# Reading side chains at an antibody interface with a lipocalin-like protein

Our target is a lipocalin-like domain-containing protein from Bacteroidota: MNIKTLLLIGLLVTAFACHTDDDMLSDLEGTYVGIFEREGITSQVELDFDNGTYIGESDTDRFPAICHGTYNIANNSLHFENLCYWTADFDWTLILYNNWTFTLEDNVLILTNSIGDTYTLTKQ

Our starting binder is an antibody Fv: VH: QVQLQQSGPRLVRPSQTLSLTCAISGDSVSSSNSRWSWIRQSPSRGLEWLGRTNYLLGWLNYYAVSVKSRITVNPDTSRNQFTLQLNSVTPEDTALYYCARNKRENRPSRYFDYWGQGTLVTVSS VL: QSALTQPASVSGSPGQSITISCTGTSSEVSYLAFLSWYQQHPDKAPKVLLYDVSKRASGVSSRFSGSKSGNTASLTISGLQAEDQADYHCSSWVYSSSYVFGGGTKLTVL

Co-folded model of the target and the binder:
């Protein structure tokens, strides 16, 4: 178990016991900067959340593929709907869409998907 | 309030490197919420974004596909400025060149809120 | 051959409303959620009017409004005034961290 996983568990116990989904949406809003990682390969990422809409970019084209879309929260998970058009010439599992488990503690947002990709971002 | 002041030569010969400088006041070139772009304008192609530099966890550079093989945008934190270098210019690079800042404050940079005064660069023999 | 297409010119009389269109012609720009509008007077740098389709930049008159439908965004100028005579450019952020501009529209106030 790594330090990111320990932070995740700690945040879940303390933060979410006291908050509604609307409160967590408001807490999420802002600009975040950090790292995307897949299997040890990293890139720098910028991700902005504003009133149900996200936009982002990466230092490496389509690693990850963020662009823009909408987001909402249910059951301690962020659901992303990606509204950009994507060609078929790359790995679409790199697109920011669908469900990601998340924690937000001390301005650190961690997103994790089912295949083990992570975003580790600090709110600006 | 932010101001962008451009400088650089107005005449460049074909095959040489076009170099322009944009000095920043009222903001820092290394601000994590500011992005610094070069944009040019010509009668035949209108406004054309060329490239950007910005600082997040390190320096990031983004370049338009049309010029990617010839362009470099460099920050200079000690002078609080950033530069454009465009190699191997042809007369088709003749244009009015602007530096510009992408919007700061609580949003990713999606529009250009401050522009330099413009530098008309002519590429001819 | 711009990915954003604008009419070359439009005209109107003082007090009227006019609309300038900006149409995304490729998959990269067809959504248009992050489209901006710029006003450019002769010998001046462009100045942002609207961003995110319809949000006014600081200090911009409420006479300027924006909307979109499908792959076309529109800038509407109501209560047209002589000083509105200028070039108008649309621009959009696109994936791969790039920006595209429309070809520009010259507005003449008659």
């Amino acid at each position: 178990m790594n330090i990111k996983t320990l932070l995740l568990i700690g945040l879940l116990v303390t933060a979410f016991a006291c908050h509604t989904d609307d409160d967590m949406l408001s807490d999420l809003e802002g600009t975040y900067v950090g790292i995307f990682e897949r299997e040890g390969i990293t890139s720098q990422v910028e991700l902005d959340f504003d009133n149900g809409t996200y936009i982002g970019e990466s230092d490496t084209d389509r690693f990850p593929a963020i662009c823009h879309g909408t987001y909402n929260i249910a059951n301690n998970s962020l659901h992303f709907e990606n509204l950009c058009y994507w060609t078929a010439d790359f790995d679409w599992t790199l697109i920011l869409y669908n469900n990601w488990t998340f924690t937000l503690e001390d301005n650190v947002l961690i997103l994790t998907n089912s295949i083990g990709d992570t975003y580790t971002l600090t709110k600006q | 309030q932010v101001q962008l002041q451009q400088s650089g030569p107005r005449l460049v010969r074909p095959s040489q490197t076009l170099s322009l400088t944009c000095a920043i006041s009222g903001d820092s070139v290394s601000s994590s919420n500011s992005r610094w772009s070069w944009i040019r304008q010509s009668p035949s192609r209108g406004l054309e974004w060329l490239g950007r530099t910005n600082y997040l966890l390190g320096w990031l550079n983004y370049y338009a596909v049309s010029v990617k093989s010839r362009i470099t945008v460099n920050p200079d934190t000690s002078r609080n400025q950033f530069t454009l270098q465009l190699n191997s210019v042809t007369p088709e690079d003749t244009a009015l060149y602007y530096c510009a800042r992408n919007k700061r404050e609580n949003r990713p940079s999606r529009y250009f809120d401050y522009w330099g005064q413009g530098t008309l660069v002519t590429v001819s023999s | 051959q711009s990915a954003l297409t604008q009419p070359a010119s439009v005209s109107g009389s003082p007090g009227q409303s006019i609309t300038i269109s900006c149409t995304g012609t490729s998959s990269e720009v067809s959504y248009l959620a992050f489209l901006s509008w710029y006003q450019q007077h002769p010998d001046k740098a462009p100045k942002v009017l609207l961003y995110d389709v319809s949000k006014r930049a600081s200090g911009v008159s409420s006479r300027f409004s924006g909307s979109k439908s499908g792959n076309t965004a529109s800038l509407t100028i109501s209560g047209l005034q002589a000083e509105d005579q200028a070039d108008y450019h649309c621009s959009s952020w696109v994936y791969s961290s790039s920006y595209v501009f429309g070809g520009g529209t010259k507005l003449t106030v008659l």

The site lies across the target's strands and nearby loops. It is rich in acidic residues, including Glu46, Asp48, Asp50 and Glu57, and also offers the nonpolar side chains of Val33 and Ile55 and the rings of His68, Tyr85, Trp86 and Phe90.

Binder residues are marked HC (heavy chain) or LC (light chain), and unmarked residues belong to the target. Numbering is sequential along each chain and follows no antibody scheme. Each trial makes a swap in the reference, the best design so far. Every structure and every verdict on binding here is computed, not measured.

## 1. HC L60R

What happens when HC Leu60, in CDR-H2, becomes a positively charged arginine?

The variant ranks about level with the start, which remains the reference. Arginine might seem a natural partner for an acidic surface, but neither design is placed reliably on the target, so we have no contacts to interpret.

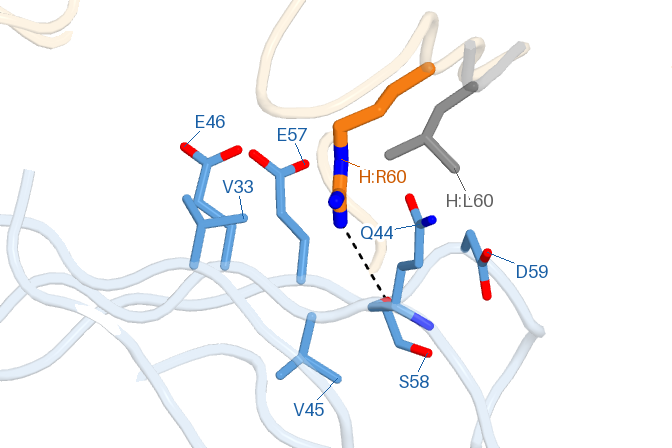
HC L60R is shown with the old side chain in gray, the new one in orange, and target residues including Val33, Gln44 and Glu46 in blue. The close-ups each come from a single predicted structure, whose polar contacts are dashed; the text counts only contacts that most of the models share.

## 2. HC S32M

Does it matter if the small, polar HC Ser32 in CDR-H1 gives way to methionine?

Predicted binding is essentially unchanged. Even with the longer, greasier side chain, the antibody's position on the target stays uncertain, and we keep the start.

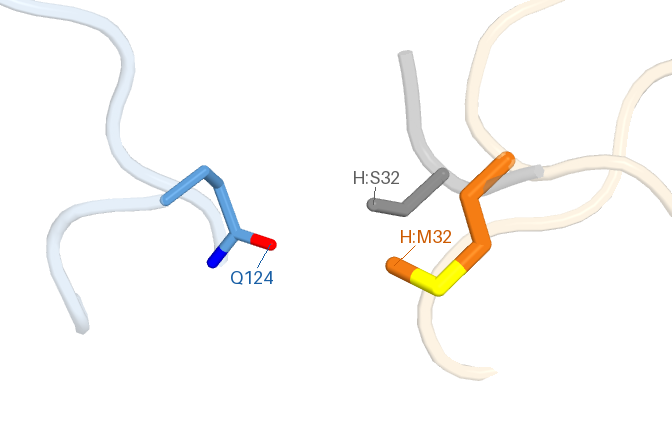
HC S32M appears with target Gln124.

## 3. HC G58Q

What do we expect from giving HC Gly58, in CDR-H2, a glutamine side chain?

This design is predicted to bind far better and becomes the reference. The complex now has a well-defined arrangement, in which HC Gln58 rests against Val33 and hydrogen-bonds to Gln44.

Glutamine suits such mixed surroundings, with a hydrocarbon stem and a polar tip. Replacing glycine may also restrict the loop's flexibility, and this trial cannot separate the two effects.

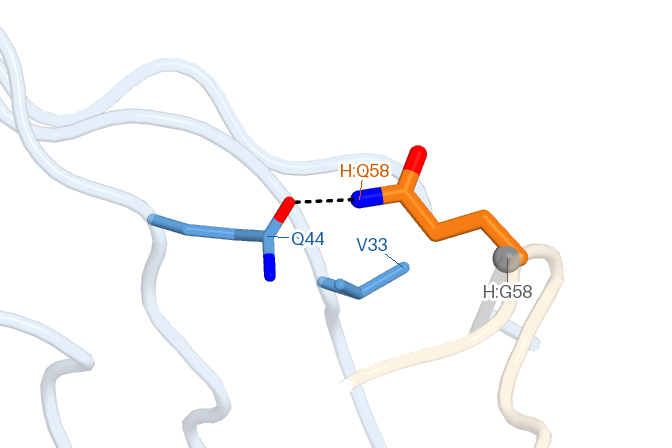
HC G58Q is drawn with target Val33 and Gln44, the two binders superposed.

## 4. LC S96Y

How does an aromatic ring fare in place of LC Ser96, in CDR-L3?

It performs about equally in silico and is not kept. The serine only grazes Asp61, whereas the tyrosine lies against Asp61 and Arg62 and hydrogen-bonds to the latter. Meanwhile, neighboring LC Tyr95 loses its own contact with Arg62, so gain and loss may cancel.

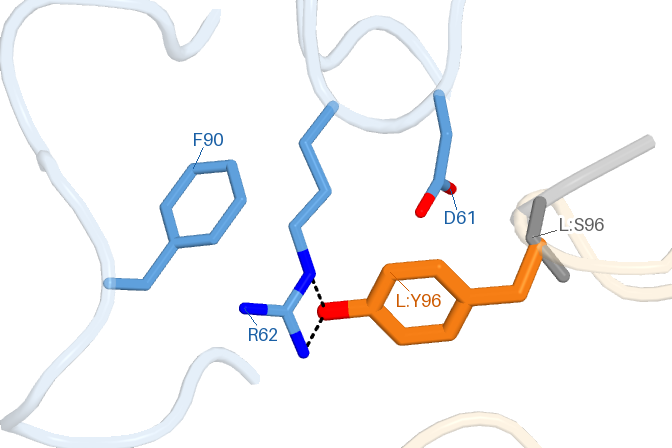
LC S96Y is shown with target Asp61, Arg62 and Phe90.

## 5. HC L60D

Suppose HC Leu60 becomes aspartate: which way does the ranking go?

The variant ranks far lower. In the reference, the leucine nestles against Val33, Gln44 and Glu46, while with aspartate the model no longer settles on a binding mode. The swap probably costs nonpolar packing, and it may also bring a negative charge too close to Glu46.

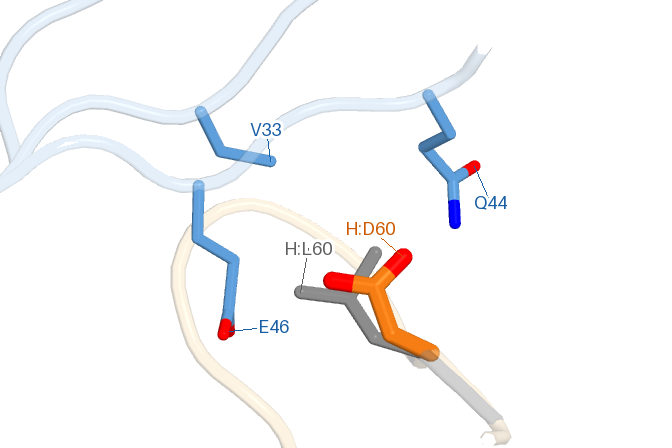
HC L60D is drawn with target Val33, Gln44 and Glu46, the two binders superposed.

## 6. HC R107F

What follows from trading the charge of HC Arg107, in CDR-H3, for a phenylalanine ring?

The ranking hardly moves, and arginine stays. It forms salt bridges with Asp48 and Asp50 and a hydrogen bond to Thr53. Phenylalanine instead lies across Asp48, Asp50, Tyr54 and Ile55, while elsewhere HC Gln58 loses its contact with Val33. The new packing seems roughly to repay what is given up.

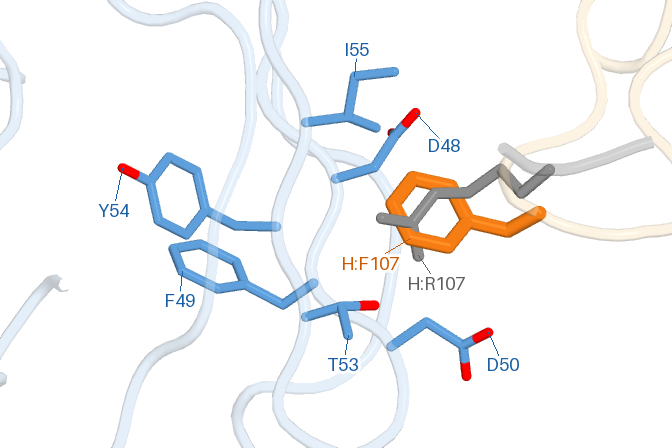
HC R107F appears with target residues including Asp48, Asp50, Tyr54 and Ile55.

## 7. HC R107E

And if we reverse the charge of HC Arg107 with glutamate?

This variant is predicted to bind worse. The salt bridges and the hydrogen bond disappear, and a carboxylate now sits near Asp48. Together with trial 6, this suggests that the position can use either charge pairing or broad packing, while glutamate supplies neither and adds repulsion.

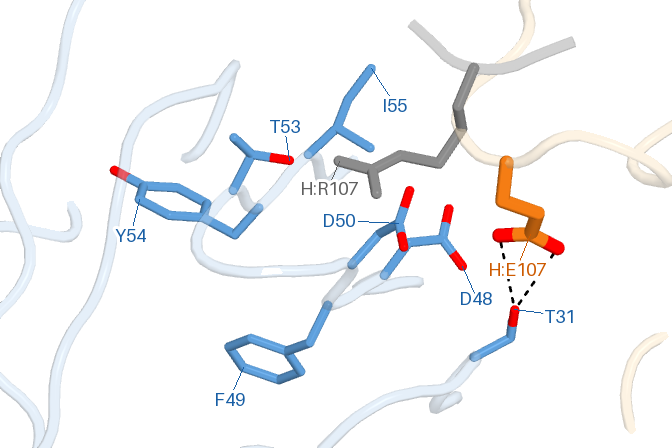
HC R107E is shown with target residues including Asp48, Asp50 and Thr53.

## 8. LC F34R

Where does arginine rank against LC Phe34, in CDR-L1?

It ranks far lower, so the phenylalanine stays. The ring contacts Ile55 and His68, and arginine keeps only Ile55. Elsewhere, HC Arg107 loses its hydrogen bond to Thr53, although HC Ser32 now touches Gln124 and HC Arg104 gains a salt bridge with Asp48.

Those additions evidently do not compensate. A plausible reading is that this patch favors an uncharged ring, however acidic the wider site may be.

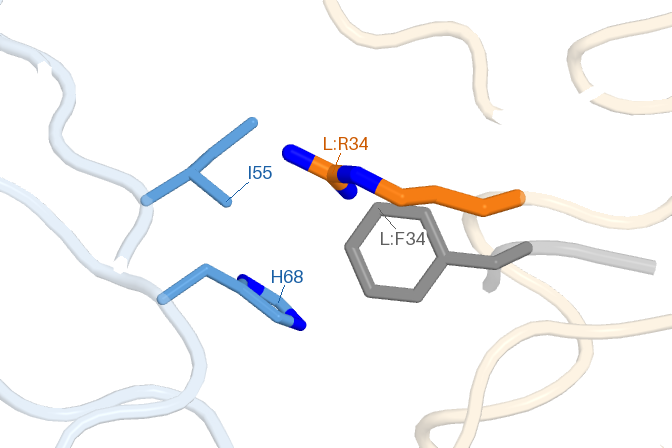
LC F34R is drawn with target Ile55 and His68.

## 9. HC L60R

How does the swap from trial 1 behave now that HC Gln58 is present?

This time it underperforms by a wide margin in silico. The leucine's fit against Val33, Gln44 and Glu46 gives way to a complex with no dependable arrangement, despite the chance of pairing arginine with Glu46. The tie in trial 1 probably means only that the start had no defined interface to lose.

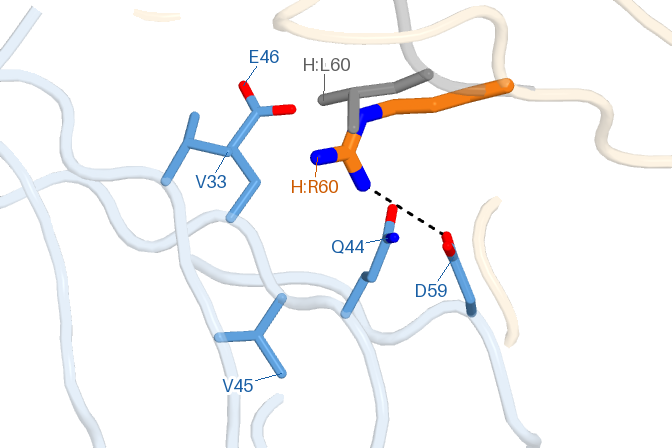
HC L60R appears with target residues including Val33, Gln44, Glu46 and Asp59.

## 10. HC L60N

What about asparagine, uncharged and close in size, in place of HC Leu60?

It too is predicted to bind far worse, and the antibody's placement again becomes uncertain. Acidic, basic and neutral polar replacements have all fallen well below this reference, so charge alone cannot be the explanation. The likely common cause is the loss of leucine's hydrophobic surface against Val33 and the stems of Gln44 and Glu46.

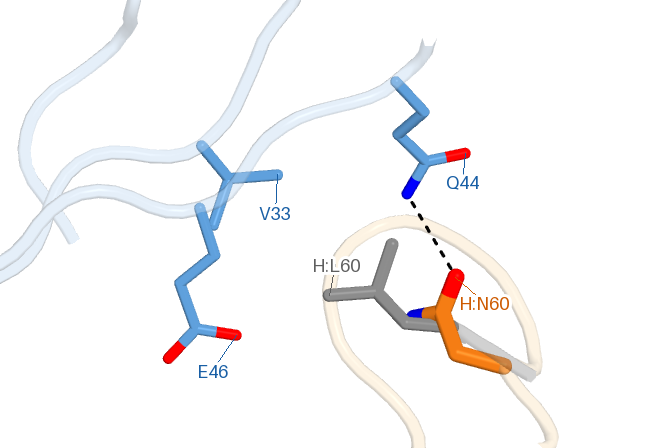
HC L60N is shown with target Val33, Gln44 and Glu46.

## 11. HC L57S

What happens when another CDR-H2 leucine, HC Leu57, shrinks to serine?

The variant outperforms the reference in silico and takes its place. Leucine touches Val33, Thr122 and Gln124 and makes a backbone hydrogen bond to Gln124. Serine gives up the packing, keeps the backbone bond and adds a further hydrogen bond to Gln124. A small polar group appears to be worth more here than nonpolar bulk.

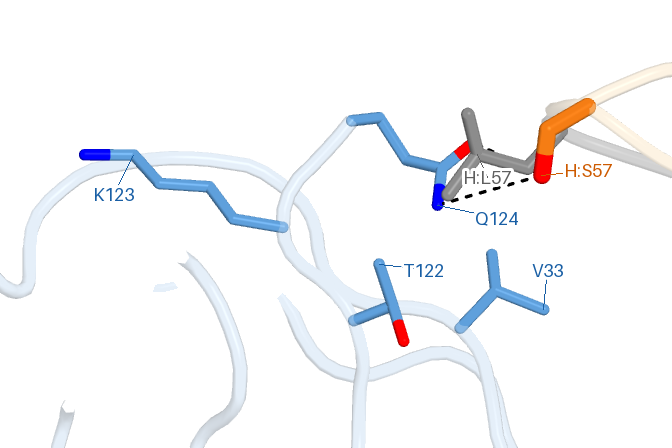
HC L57S is drawn with target Val33, Thr122, Lys123 and Gln124.

## 12. HC R110N

How much changes if HC Arg110, in CDR-H3, is shortened to asparagine?

The two designs rank about the same, and the reference stands. Arginine leans on Ile55 and forms a salt bridge with Glu57, whereas asparagine makes no consistent contact with the target. The contacts do not explain why that loss costs so little.

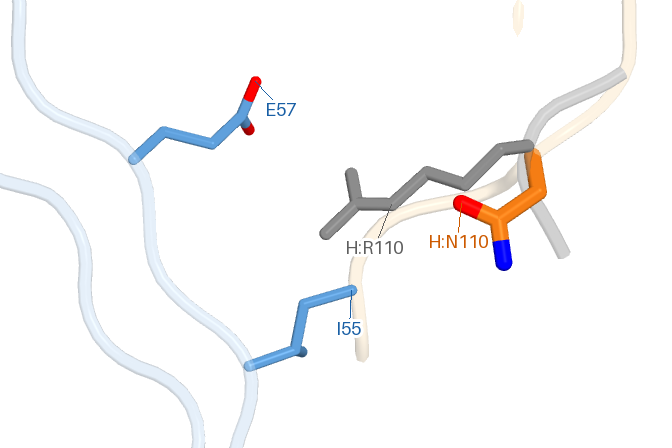
HC R110N appears with target Ile55 and Glu57.

## 13. LC A33Q

What does the longer reach of glutamine do at LC Ala33, in CDR-L1?

Predicted binding stays about where it was, and the swap is not carried forward. Either residue merely brushes His68, so the extra length seems to find little use. A hydrogen bond appears elsewhere, between HC Arg104 and Thr31, without a clear benefit.

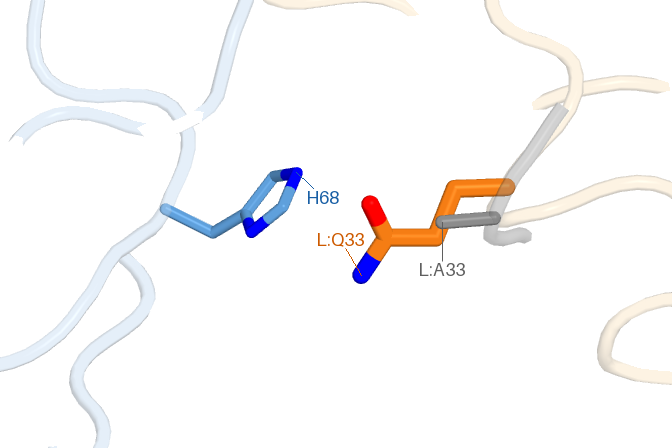
LC A33Q is shown with target His68.

## 14. HC R110L

Back at HC Arg110, how does a nonpolar leucine compare?

It finishes roughly even with the reference, which we keep. Leucine loses the contacts with Ile55 and Glu57 and finds no lasting substitute. With both polar and nonpolar replacements tolerated, this salt bridge appears dispensable.

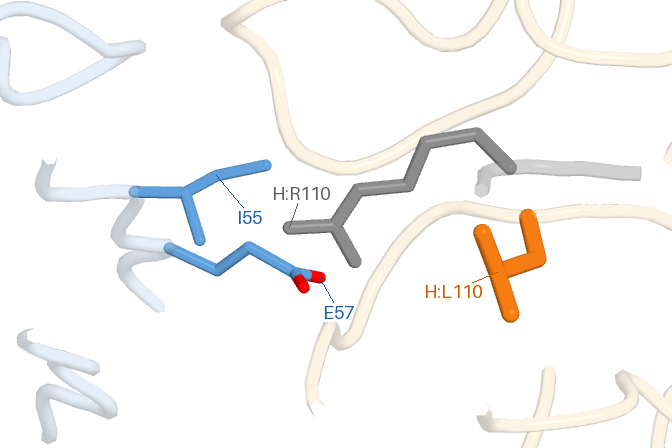
HC R110L is drawn with target Ile55 and Glu57.

## 15. HC S57Y

Tyrosine also carries a hydroxyl, so what happens when it replaces HC Ser57?

The design ranks far lower, and serine stays. The backbone hydrogen bond to Gln124 survives, but serine's additional bond is gone, as is a salt bridge between HC Arg52 and Glu46. The bulky ring may misplace the hydroxyl and disturb the surrounding loop. Serine's advantage over both leucine and tyrosine points to a preference for a small hydrogen-bonding side chain.

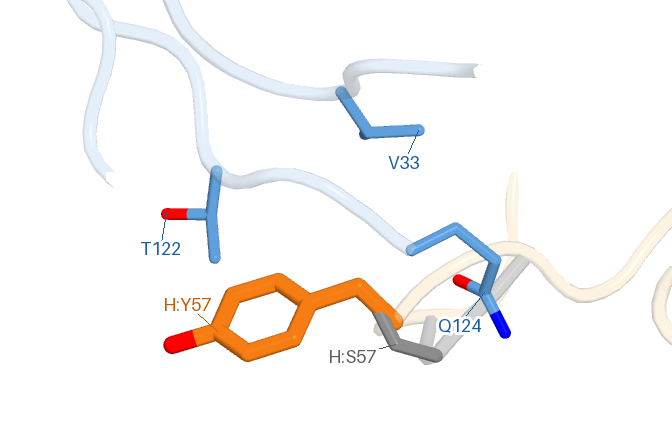
HC S57Y appears with target Val33, Thr122 and Gln124.

## 16. HC P108F

What do we get by exchanging HC Pro108, in CDR-H3, for phenylalanine?

We get a design predicted to bind far better, and a new reference. Proline scarcely reaches Ile55, while phenylalanine spreads over Asp50, Thr53, Tyr54, Ile55 and His68.

Its neighbors adjust as well. HC Arg104 gains a hydrogen bond to Thr31 and a salt bridge with Asp48. HC Arg107 picks up Gly30 but loses its Asp48 salt bridge, its Thr53 hydrogen bond and its contact with Ile55. The ring's broad coverage is the likeliest source of the gain, though this rearrangement may contribute.

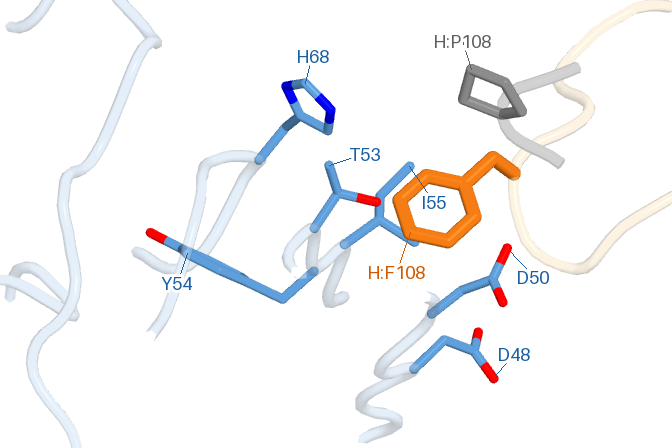
HC P108F is shown with target Asp48, Asp50, Thr53, Tyr54, Ile55 and His68.

## 17. HC F108L

How does leucine, also hydrophobic, compare with HC Phe108?

It underperforms in silico, so phenylalanine is retained. Leucine still meets Thr53 and Ile55 but not Asp50, Tyr54 or His68. LC Tyr31 also loses its hydrogen bond to His68, and LC Tyr95 shifts from Phe90 to Arg62. Since proline and leucine both trail phenylalanine, the size and flat shape of the aromatic ring probably matter beyond hydrophobicity alone.

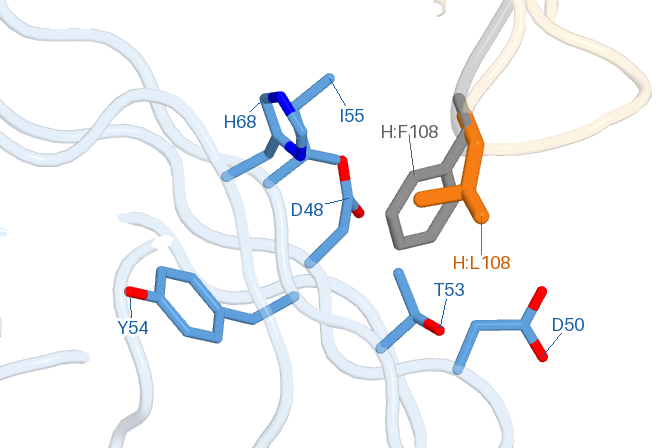
HC F108L is drawn with target residues including Thr53, Tyr54, Ile55 and His68.

## The top-ranked design

The best design of the series comes from trial 16 and carries HC L57S/G58Q/P108F. It ranks far higher than the start, and its interface is predicted with confidence.

Its sequence is: VH: QVQLQQSGPRLVRPSQTLSLTCAISGDSVSSSNSRWSWIRQSPSRGLEWLGRTNYLSQWLNYYAVSVKSRITVNPDTSRNQFTLQLNSVTPEDTALYYCARNKRENRFSRYFDYWGQGTLVTVSS VL: QSALTQPASVSGSPGQSITISCTGTSSEVSYLAFLSWYQQHPDKAPKVLLYDVSKRASGVSSRFSGSKSGNTASLTISGLQAEDQADYHCSSWVYSSSYVFGGGTKLTVL

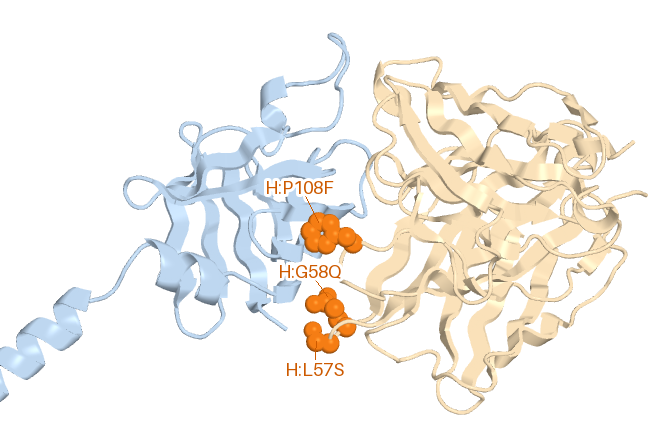
The whole complex is shown with the target in pale blue, the binder in pale orange and the side chains of HC L57S/G58Q/P108F as orange spheres.

## What does this target want from a binder?

Around Val33, the predictions favor a particular mix in CDR-H2: hydrophobic leucine at HC 60, small polar serine at HC 57 to bond with Gln124, and glutamine over glycine at HC 58. In the final model, that glutamine's remaining contact is with Val33.

Over Ile55 and His68, they favor aromatic rings, namely HC Phe108 and LC Phe34. LC Tyr31, LC Trp93 and LC Tyr95 extend the aromatic contact to the target's loops, although no swap tests them.

The acidic residues meet arginines in the model. HC Arg35 and HC Arg52 pair with Glu46, HC Arg52 also with Glu57, and HC Arg104 with Asp48, all likewise untested. Not every salt bridge appears necessary, since HC 107 accepts phenylalanine and HC 110 accepts asparagine or leucine. The larger side chains tried at LC 33 and LC 96 bring no clear advantage.

The predictions disfavor polar or charged residues at HC 60, bulk at HC 57, a negative charge at HC 107, arginine at LC 34 and smaller, nonaromatic side chains at HC 108.